# Reading an antibody interface on archaeal ribosomal protein uL23

The target was the large ribosomal subunit protein uL23 from a Thermoplasmata archaeon, and the binder was an antibody Fv with a heavy chain (HC) and a light chain (LC).

Target sequence: MSDLRHRILLHAYVTEKSMDEMERQNKLEFKVDQRATRAEVKRAVEQIYQCKVDKVNVKIVKAGKIATVRFKKEYSAEDIGSRAGVF

Starting binder: VH: QVQLVESGPEMRKPGESLKISCKTSGYNDTDFIVAWVRQLPGKGLQWMGIIFSYTSFKRYHPSVQGHVTMSTDSSLTTAYLQWSSLKASDTGIYYCARLDFDPFTLEPQESWGQGTLVTVSS VL: DIQLTQSPDSLAVSLGERATINCKSSQSLLLKYFSENYLAWYQHKSGQPPKLLFFWASRRASGVSDRFSGSGSGTDFTLTIDNLQAEDVALYYCQHNRGLIRNFGQGTKLEIK

The two are predicted to dock like this:
């Protein structure tokens, strides 16, 4: 979808912890816009990657706002990460 | 506009150390992702590994794990590839590539260095 | 670890004719829910860095001539170059990008007959 007016997702946020979370908990992390809400992140991820999101948590770190996205069981975080082409 | 400049050609003997560099220039963004790809004589392209500058997360191809080290210096916007003990079989051309990704179109955005020739011989 | 095997290892094709390069993967590159194949094609000319031609098997990268086409699914993929030109002489590689380890095929050398 090319319809998003402003960029919610900036790039994947990859750490040893996020890779472990991907494998064990079906999660990916993204650096997101500072003003992004959990609802906006969920919609952006579902729209861009054509998937369903179970839960979004956000945190502020020195590098910016990081969203942790857990996908519904029907979707693989590893497959989505591969589609993203970043890791 | 991203440009990658790799360090110049290197000549070494087996057992010597070496560190080559890949500098990204033309912007101040410290968040970059670099892949290393080499071409050995008589062989094709070999993907070596990927490193994320902002987390220092890295993953090596199994064939080079334990033999090379990737690192970054975010203040210099530079990625490095390093050997503690070179082998003659390391002779080849080493490319760095910065990987950027458009999350709206999922189209990969790649910028490549010019390649660094590494020659390892007695 | 996913391995890619290209065929042929080399080929010579007359100017204006069609060149066909095949790539076979040891495992499926099709992601079930996305109907996308995580295979890329690269062109590598002497003295230059590699150039991306296709991603997702068939999606042409920006700036790549429409004489090139990518096709295939699952484990079998094809790069086709129509109306071959002298500037198409190069090595060609497939690469998978399903995951963090992104192996290349062994390469195919394309020459003018």
């Amino acid at each position: 979808m090319s319809d998003l007016r402003h960029r919610i997702l900036l790039h994947a946020y990859v750490t040893e912890k996020s890779m472990d979370e991907m494998e064990r908990q079906n999660k990916l992390e993204f650096k997101v816009d500072q003003r992004a809400t959990r609802a906006e992140v969920k919609r952006a991820v579902e729209q861009i990657y054509q998937c369903k999101v179970d839960k979004v948590n956000v945190k502020i770190v020195k590098a910016g706002k990081i969203a942790t996205v857990r996908f519904k069981k029907e979707y693989s975080a590893e497959d989505i990460g591969s589609r993203a082409g970043v890791f | 506009q991203v440009q990658l400049v790799e360090s110049g050609p290197e000549m070494r003997k087996p057992g010597e150390s070496l560190k080559i560099s890949c500098k990204t220039s033309g912007y101040n963004d410290t968040d970059f992702i670099v892949a290393w790809v080499r071409q050995l004589p008589g062989k094709g392209l070999q993907w070596m590994g990927i490193i994320f500058s902002y987390t220092s997360f890295k993953r090596y191809h199994p064939s080079v794990q334990g033999h090379v080290t990737m690192s970054t210096d975010s203040s210099l916007t530079t990625a490095y590839l390093q050997w503690s003990s070179l082998k003659a079989s390391d002779t080849g051309i080493y490319y760095c590539a910065r990987l950027d990704f458009d999350p709206f179109t999922l189209e990969p955005q790649e910028s490549w260095g010019q390649g660094t020739l590494v020659t390892v011989s007695s | 670890d996913i391995q890619l095997t290209q065929s042929p290892d080399s080929l010579a094709v007359s100017l204006g004719e069609r060149a066909t390069i095949n790539c076979k993967s040891s495992q499926s590159l099709l992601l079930k829910y996305f109907s996308e194949n995580y295979l890329a094609w690269y062109q590598h000319k002497s003295g230059q860095p590699p150039k991306l031609l296709f991603f997702w098997a068939s999606r042409r990268a920006s700036g790549v001539s429409d004489r090139f086409s990518g096709s295939g699914s699952g484990t079998d993929f094809t790069l086709t170059i129509d109306n071959l030109q002298a500037e198409d002489v190069a090595l060609y590689y497939c690469q998978h990008n399903r995951g963090l380890i992104r192996n290349f095929g062994q390469g195919t050398k394309l020459e003018i007959k």

Residues are numbered sequentially along each chain. Structures and outcomes alike came from a prediction model, and none was measured in a laboratory.

The site combined several surfaces of the target: a strand and loop from His11 to Thr15, a helix carrying Glu78, Asp79, Ser82 and Arg83, the nearby Ile48, and the chain end at Val86 and Phe87. In the starting model, HC Asp31 paired with the target's His11 and Lys31, while HC Phe52, Tyr54, Thr55 and Phe57 covered the strand and loop. The light chain lay mostly over the helix, where LC Arg98 formed a salt bridge with Asp79. Each trial below was compared with the baseline, the best design up to that point.

## 1. LC Gly99Arg

LC Gly99 sat in CDR-L3, where its own backbone hydrogen-bonded to the target's Ser82. The edit put a long, positively charged side chain there.

Variant LC Gly99Arg gave a predicted gain in affinity and became the baseline. Arg99 only grazed Glu78 and Phe87, while neighboring LC Arg98 picked up a hydrogen bond to Ser82. LC Phe34 and Tyr38 each lost a contact. These modest changes do not clearly explain the gain.

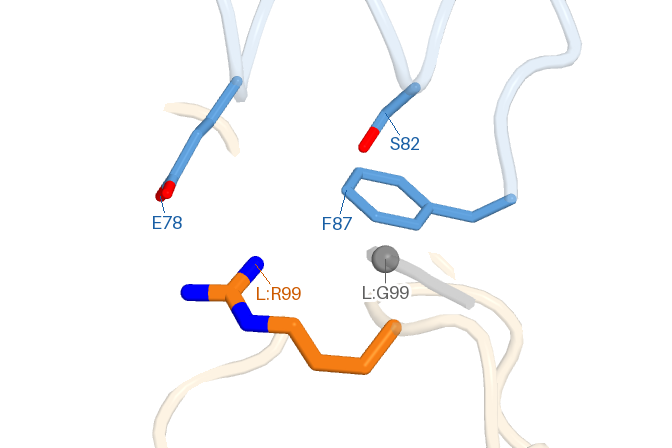
LC Gly99Arg beside the target's Glu78, Ser82 and Phe87, with the old side chain in gray, the new one in orange and the target in blue. In every panel, a dashed line is a polar contact in that particular model; the text counts only contacts that most of the models share.

## 2. LC Arg99Lys

The same position was edited again, exchanging one positive side chain for another. Arg99 had made only light contact with the target's Glu78 and Phe87.

As far as binding the target went, the edit was predicted to be neutral, and the baseline stayed. Lys99 formed a salt bridge with Glu78. Both residues carry a positive charge, which may be why the exchange mattered little.

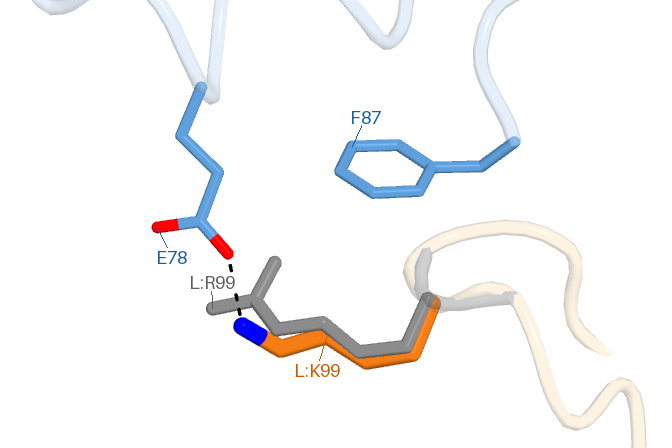
LC Arg99Lys near the target's Glu78 and Phe87.

## 3. HC Phe104Tyr and LC Phe34Tyr

Both edits added a hydroxyl to an aromatic ring. HC Phe104, in CDR-H3, had no steady contact in the baseline. LC Phe34, in CDR-L1, lay against the target's Tyr49, Gln50, Ile80 and Arg83.

With the two edits introduced, the predicted verdict for binding was improvement, and both were carried forward. HC Tyr104 now rested against Arg7, Leu9 and Ile48 and hydrogen-bonded to the backbone of Ile8 and Leu9. LC Tyr34 gained a hydrogen bond to the backbone of Tyr49. Nearby, HC Asp102 formed a salt bridge with Arg7, and HC Pro103 met Leu9 and Leu10. The added hydroxyls probably helped by bonding to exposed backbone, though the trial cannot divide the credit.

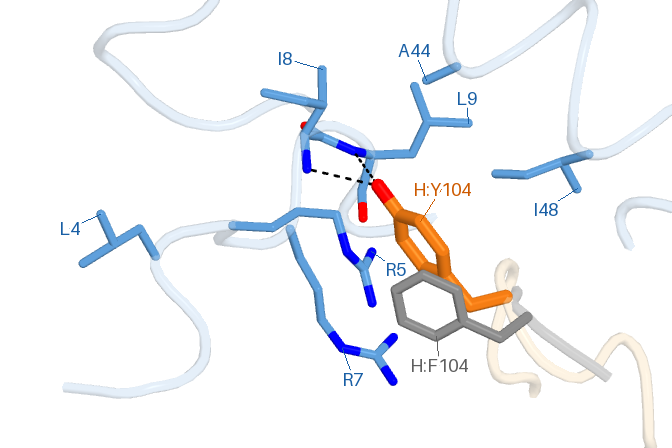
HC Phe104Tyr among the target's Leu4, Arg5, Arg7, Ile8, Leu9, Ala44 and Ile48.

## 4. HC Val34Met and HC Phe52Tyr

HC Val34, in CDR-H1, had no steady contact with the target. HC Phe52, in CDR-H2, rested against the target's Val14.

The pair was predicted to leave affinity at parity, so the baseline stayed. Met34 also lacked a steady contact. Tyr52 kept Val14 and added a hydrogen bond to the backbone of Val86, but that extra bond brought no visible benefit to the pair.

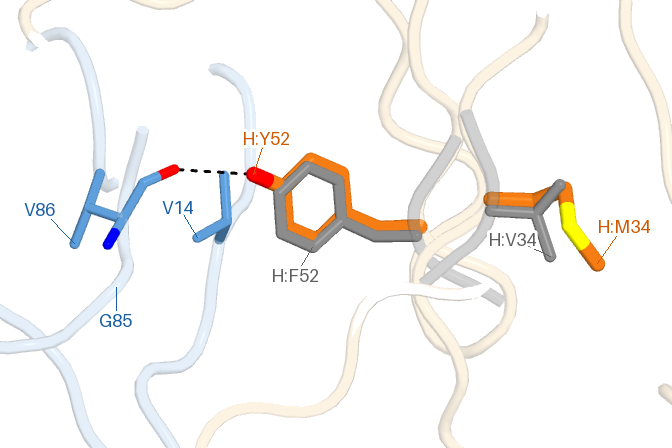
HC Phe52Tyr and HC Val34Met, with the target's Val14, Gly85 and Val86.

## 5. HC Thr30Asp and HC Pro108Arg

These edits placed a negative charge in CDR-H1 and a positive one in CDR-H3. Neither original residue held a steady contact with the target.

For binding the target, the combination was predicted to be neutral, and the baseline was kept. Neither new side chain found a steady partner, which fits the result. Elsewhere, LC Tyr38 gained a hydrogen bond to the backbone of Arg83, while HC Leu106 lost Ile48.

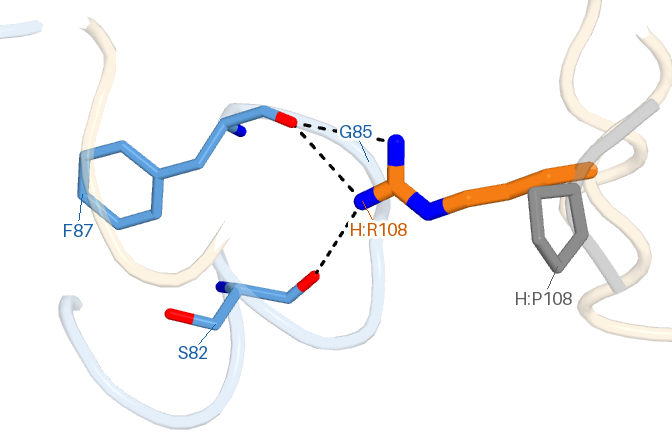
HC Pro108Arg near the target's Ser82, Gly85 and Phe87.

## 6. HC Leu106Gln and LC Asn97Thr

HC Leu106, in CDR-H3, lay against the target's Ile48, Tyr49 and Arg83. LC Asn97, in CDR-L3, just brushed Phe87. The first edit exchanged a greasy side chain for a polar one of similar size.

If these edits were introduced, the predicted verdict was no change, and the baseline stood. Gln106 kept all three neighbors, perhaps because its length is close to that of leucine. Thr97 had no steady contact, and small gains and losses appeared around Arg83.

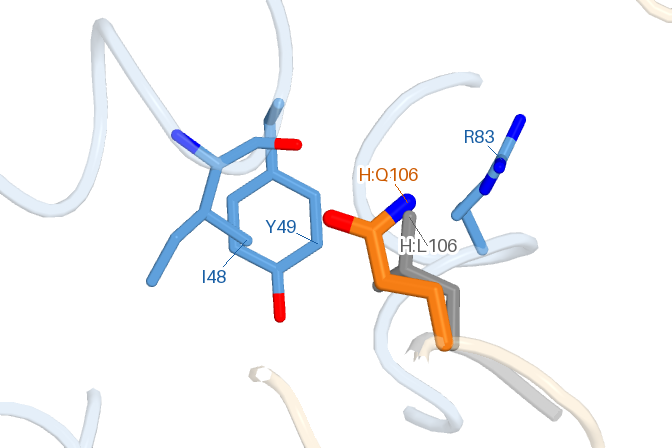
HC Leu106Gln with the target's Ile48, Tyr49 and Arg83.

## 7. HC Phe52Tyr, LC Tyr33Asn and LC Arg98Leu

HC Phe52 again touched the target's Val14. LC Tyr33, in CDR-L1, hydrogen-bonded to the backbone of Gln50 and lay against Tyr75. LC Arg98 held a salt bridge with Asp79 and a hydrogen bond to Ser82.

The triple variant was predicted to be at parity in affinity, leaving the baseline in place. Tyr52 again bonded to the backbone of Val86, Asn33 lost its contacts, and Leu98 kept only a bond from its own backbone to Ser82. LC Arg99 also gained a hydrogen bond to Ser82 and contact with Phe87, which may have offset part of the loss.

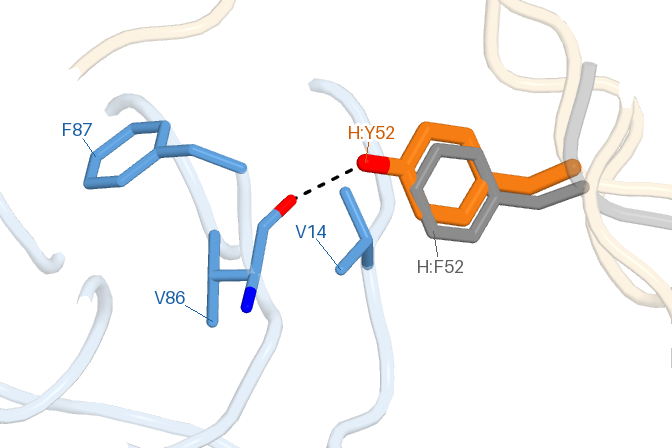
HC Phe52Tyr beside the target's Val14, Val86 and Phe87.

## 8. HC Tyr104Gly and LC Arg98Phe

HC Tyr104 touched the target's Arg7, Leu9 and Ile48 and bonded to the backbone of Ile8 and Leu9. LC Arg98 paired with Asp79 and Ser82. The edits removed one side chain and replaced the other's charge with an aromatic ring.

For binding the target, the pair was predicted to be detrimental, and the baseline stayed. Neither new residue made a steady contact, and the whole binder shifted on the target. Glycine has no side chain to replace tyrosine's contacts, a likely part of the loss, but the two edits cannot be separated.

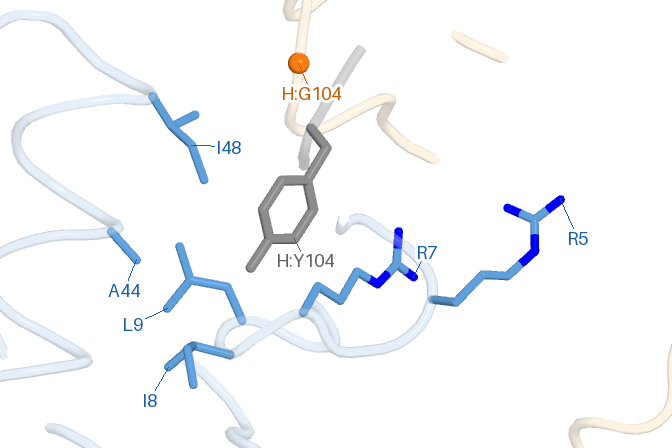
HC Tyr104Gly near the target's Arg5, Arg7, Ile8, Leu9, Ala44 and Ile48.

## 9. HC Tyr54Met, HC Tyr104Ala and LC Arg99Phe

HC Tyr54, in CDR-H2, lay against the target's His11 and Tyr13 and hydrogen-bonded to the backbone of Ala12. HC Tyr104 had the contacts described above, and LC Arg99 grazed Glu78 and Phe87.

The predicted verdict for binding was a large impairment, and the baseline was unchanged. Met54 kept His11 and Tyr13 and reached Ala63, but lost the bond to Ala12. Ala104 touched only His6, and Phe99 lay against Glu78. HC Asp31 lost its hydrogen bond to His11, and HC Asp102 its salt bridge with Arg7. Losing two tyrosine hydroxyls probably contributed, though no single edit can be blamed.

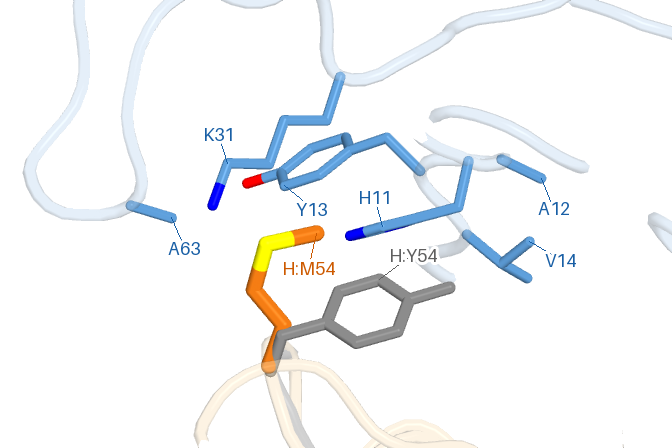
HC Tyr54Met around the target's His11, Ala12, Tyr13, Val14, Lys31 and Ala63.

## 10. LC Glu36Asp and LC Arg99Gly

LC Glu36, in CDR-L1, both lay against the target's Arg83 and formed a salt bridge with it. Asp36 would keep the negative charge on a shorter side chain. The second edit returned position 99 to glycine.

The variant was predicted to lose affinity, so the baseline stayed. Asp36 kept the salt bridge but not the broader contact, plausibly because it is shorter. Gly99 only skimmed Phe87, and LC Arg98 lost its hydrogen bond to Ser82. The share of each edit is unknown.

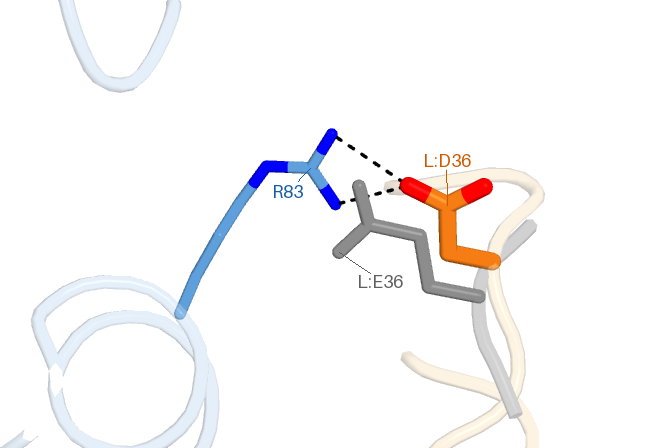
LC Glu36Asp facing the target's Arg83.

## 11. HC Thr55Leu

HC Thr55, in CDR-H2, touched the target's Tyr13, Val14 and Thr15 and hydrogen-bonded to the backbone of Val14. Leucine is larger and wholly nonpolar.

As far as binding the target went, this single edit was predicted to be detrimental, and the baseline stood. Leu55 touched only Thr15. HC Tyr54 took up a bond to the backbone of Val14, but this did not rescue the design. Leucine's side chain cannot hydrogen-bond, which probably explains much of the loss.

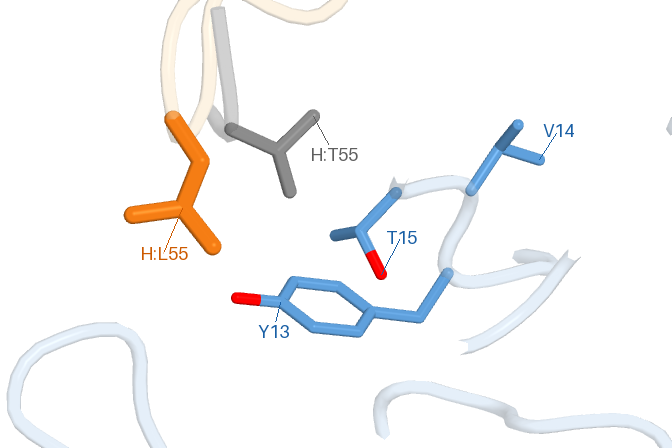
HC Thr55Leu with the target's Tyr13, Val14 and Thr15.

## 12. HC Tyr104Val and HC Leu106His

Both edits fell in CDR-H3. Tyr104 contacted the target's Arg7, Leu9 and Ile48 and bonded to the backbone of Ile8 and Leu9, while Leu106 lay against Ile48, Tyr49 and Arg83.

With both introduced, the predicted verdict was impairment, and the baseline stayed. Val104 had no steady contact, and His106 lost Ile48. HC Asp102 also lost its salt bridge with Arg7, although LC Arg99 gained one with Glu78. Valine lacks tyrosine's ring and hydroxyl, a probable but not isolated cause.

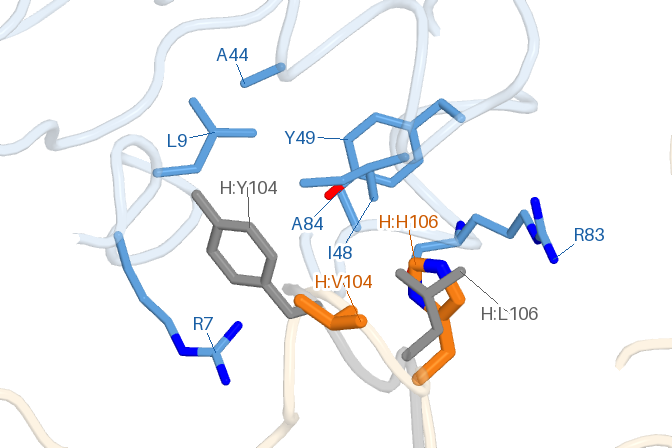
HC Tyr104Val and HC Leu106His near the target's Arg7, Leu9, Ala44, Ile48, Tyr49, Arg83 and Ala84.

## 13. HC Asp102Trp, HC Tyr104Val and LC Tyr33Ser

HC Asp102 formed a salt bridge with the target's Arg7. HC Tyr104 held its usual contacts, and LC Tyr33 bonded to the backbone of Gln50 and lay against Tyr75.

The combination was predicted to lose affinity, and the baseline was retained. Trp102 moved against His11, Val104 touched His6 and Ile48, and Ser33 hydrogen-bonded to Asp79. HC Pro103 lost Leu9 and Leu10. Tryptophan cannot replace aspartate's charge, which may have contributed alongside the other edits.

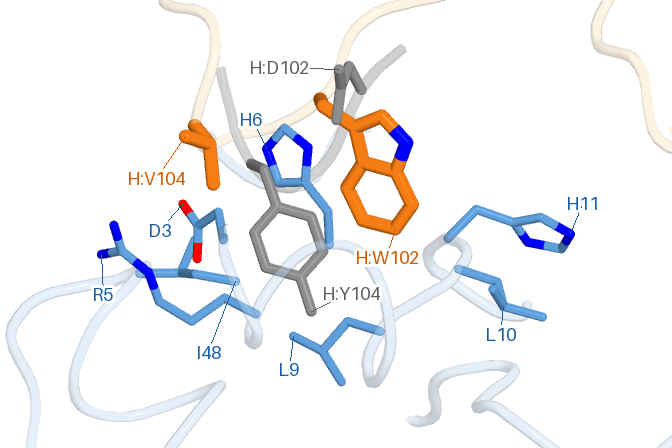
HC Tyr104Val and HC Asp102Trp among the target's Asp3, Arg5, His6, Leu9, Leu10, His11 and Ile48.

## 14. LC Arg99Ala

This edit, made alone, cut Arg99 back to a small, uncharged side chain. The arginine had only grazed the target's Glu78 and Phe87.

Variant LC Arg99Ala was predicted to have the same affinity, and the baseline stayed. Ala99 still skimmed Phe87. Since so little contact was lost, the arginine's charge was probably not essential.

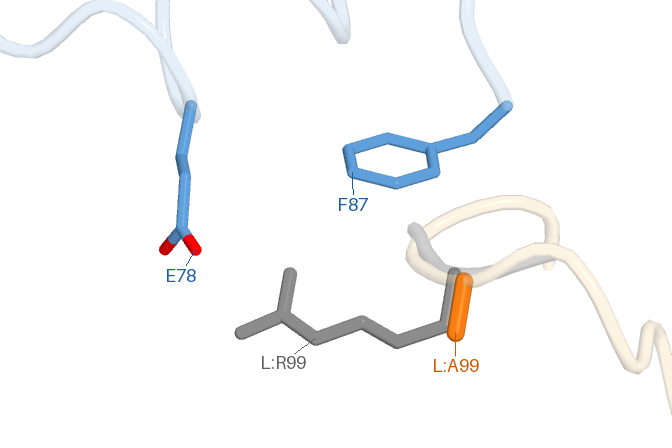
LC Arg99Ala beside the target's Glu78 and Phe87.

## 15. HC Tyr54Asp, HC Phe101His and HC Pro103Gln

HC Tyr54 touched the target's His11 and Tyr13 and bonded to the backbone of Ala12. In CDR-H3, Phe101 lay against Arg83, Ala84 and Gly85, and Pro103 against Leu9 and Leu10. All three edits brought in more polar side chains.

For binding the target, the set was predicted to be beneficial, and all three edits were carried forward. Asp54 made only slight contact with His11 and Tyr13. His101 kept Ala84 and Gly85 and hydrogen-bonded to the backbone of Arg83. Gln103 met His11 and bonded to Tyr49 and to the backbone of Ala84. The new CDR-H3 hydrogen bonds are the likeliest source of the gain, but the edits were not tested apart.

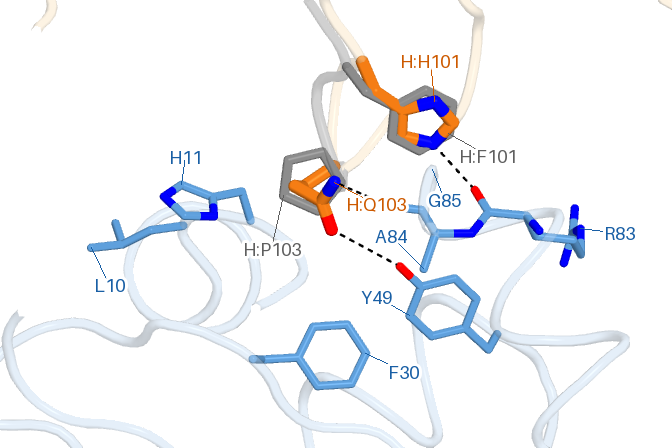
HC Pro103Gln and HC Phe101His with the target's Leu10, His11, Phe30, Tyr49, Arg83, Ala84 and Gly85.

## The final design

The design from this last trial was the best overall, with a large predicted improvement over the start. It carried HC Tyr54Asp, Phe101His, Pro103Gln and Phe104Tyr, and LC Phe34Tyr and Gly99Arg.

Final binder: VH: QVQLVESGPEMRKPGESLKISCKTSGYNDTDFIVAWVRQLPGKGLQWMGIIFSDTSFKRYHPSVQGHVTMSTDSSLTTAYLQWSSLKASDTGIYYCARLDHDQYTLEPQESWGQGTLVTVSS VL: DIQLTQSPDSLAVSLGERATINCKSSQSLLLKYYSENYLAWYQHKSGQPPKLLFFWASRRASGVSDRFSGSGSGTDFTLTIDNLQAEDVALYYCQHNRRLIRNFGQGTKLEIK

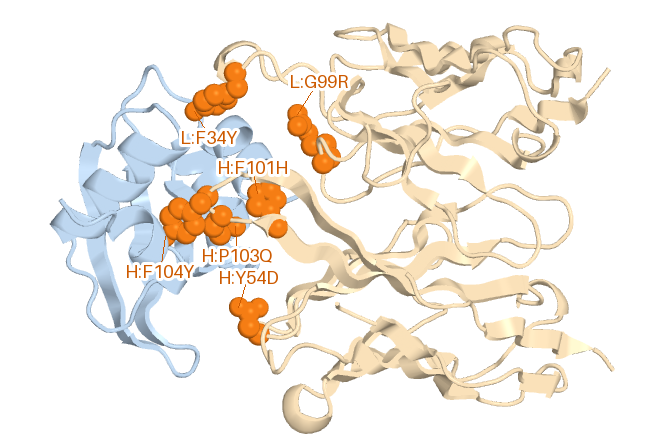
The whole final complex, with the target in pale blue, the binder in pale orange and the side chains that differ from the start as orange spheres.

## What this target wants from a binder

The predictions favored a CDR-H3 that hydrogen-bonds to the target's backbone as well as covering its surface. Tyrosine at HC 104 suited the stretch around Ile8, Leu9 and Ile48. Glycine, alanine and valine there all appeared in losing designs, though always with other edits. Histidine at HC 101 and glutamine at HC 103 arrived in a winning set, so their separate worth is unsettled.

In CDR-H2, the clearest lesson was to keep a small side chain that can hydrogen-bond at HC 55, because leucine alone was predicted to weaken binding. HC 52 accepted phenylalanine or tyrosine. HC 54 remains open: aspartate came with a gain and methionine with a large loss, each in company.

On the light chain, tyrosine at position 34 reached the backbone of Tyr49, and glutamate at 36 matched the positive Arg83; shortening it to aspartate accompanied a loss. At LC 99, arginine was predicted to beat glycine, yet lysine and alanine did as well as arginine, so charge there seems optional. Arginine at LC 98 paired with Asp79, but leucine was tolerated in one combination.

What the predictions advise against is stripping the tyrosine from HC 104 or putting a nonpolar side chain at HC 55. They also caution that a new contact in the model, such as the salt bridge from LC Lys99, need not bring a predicted gain.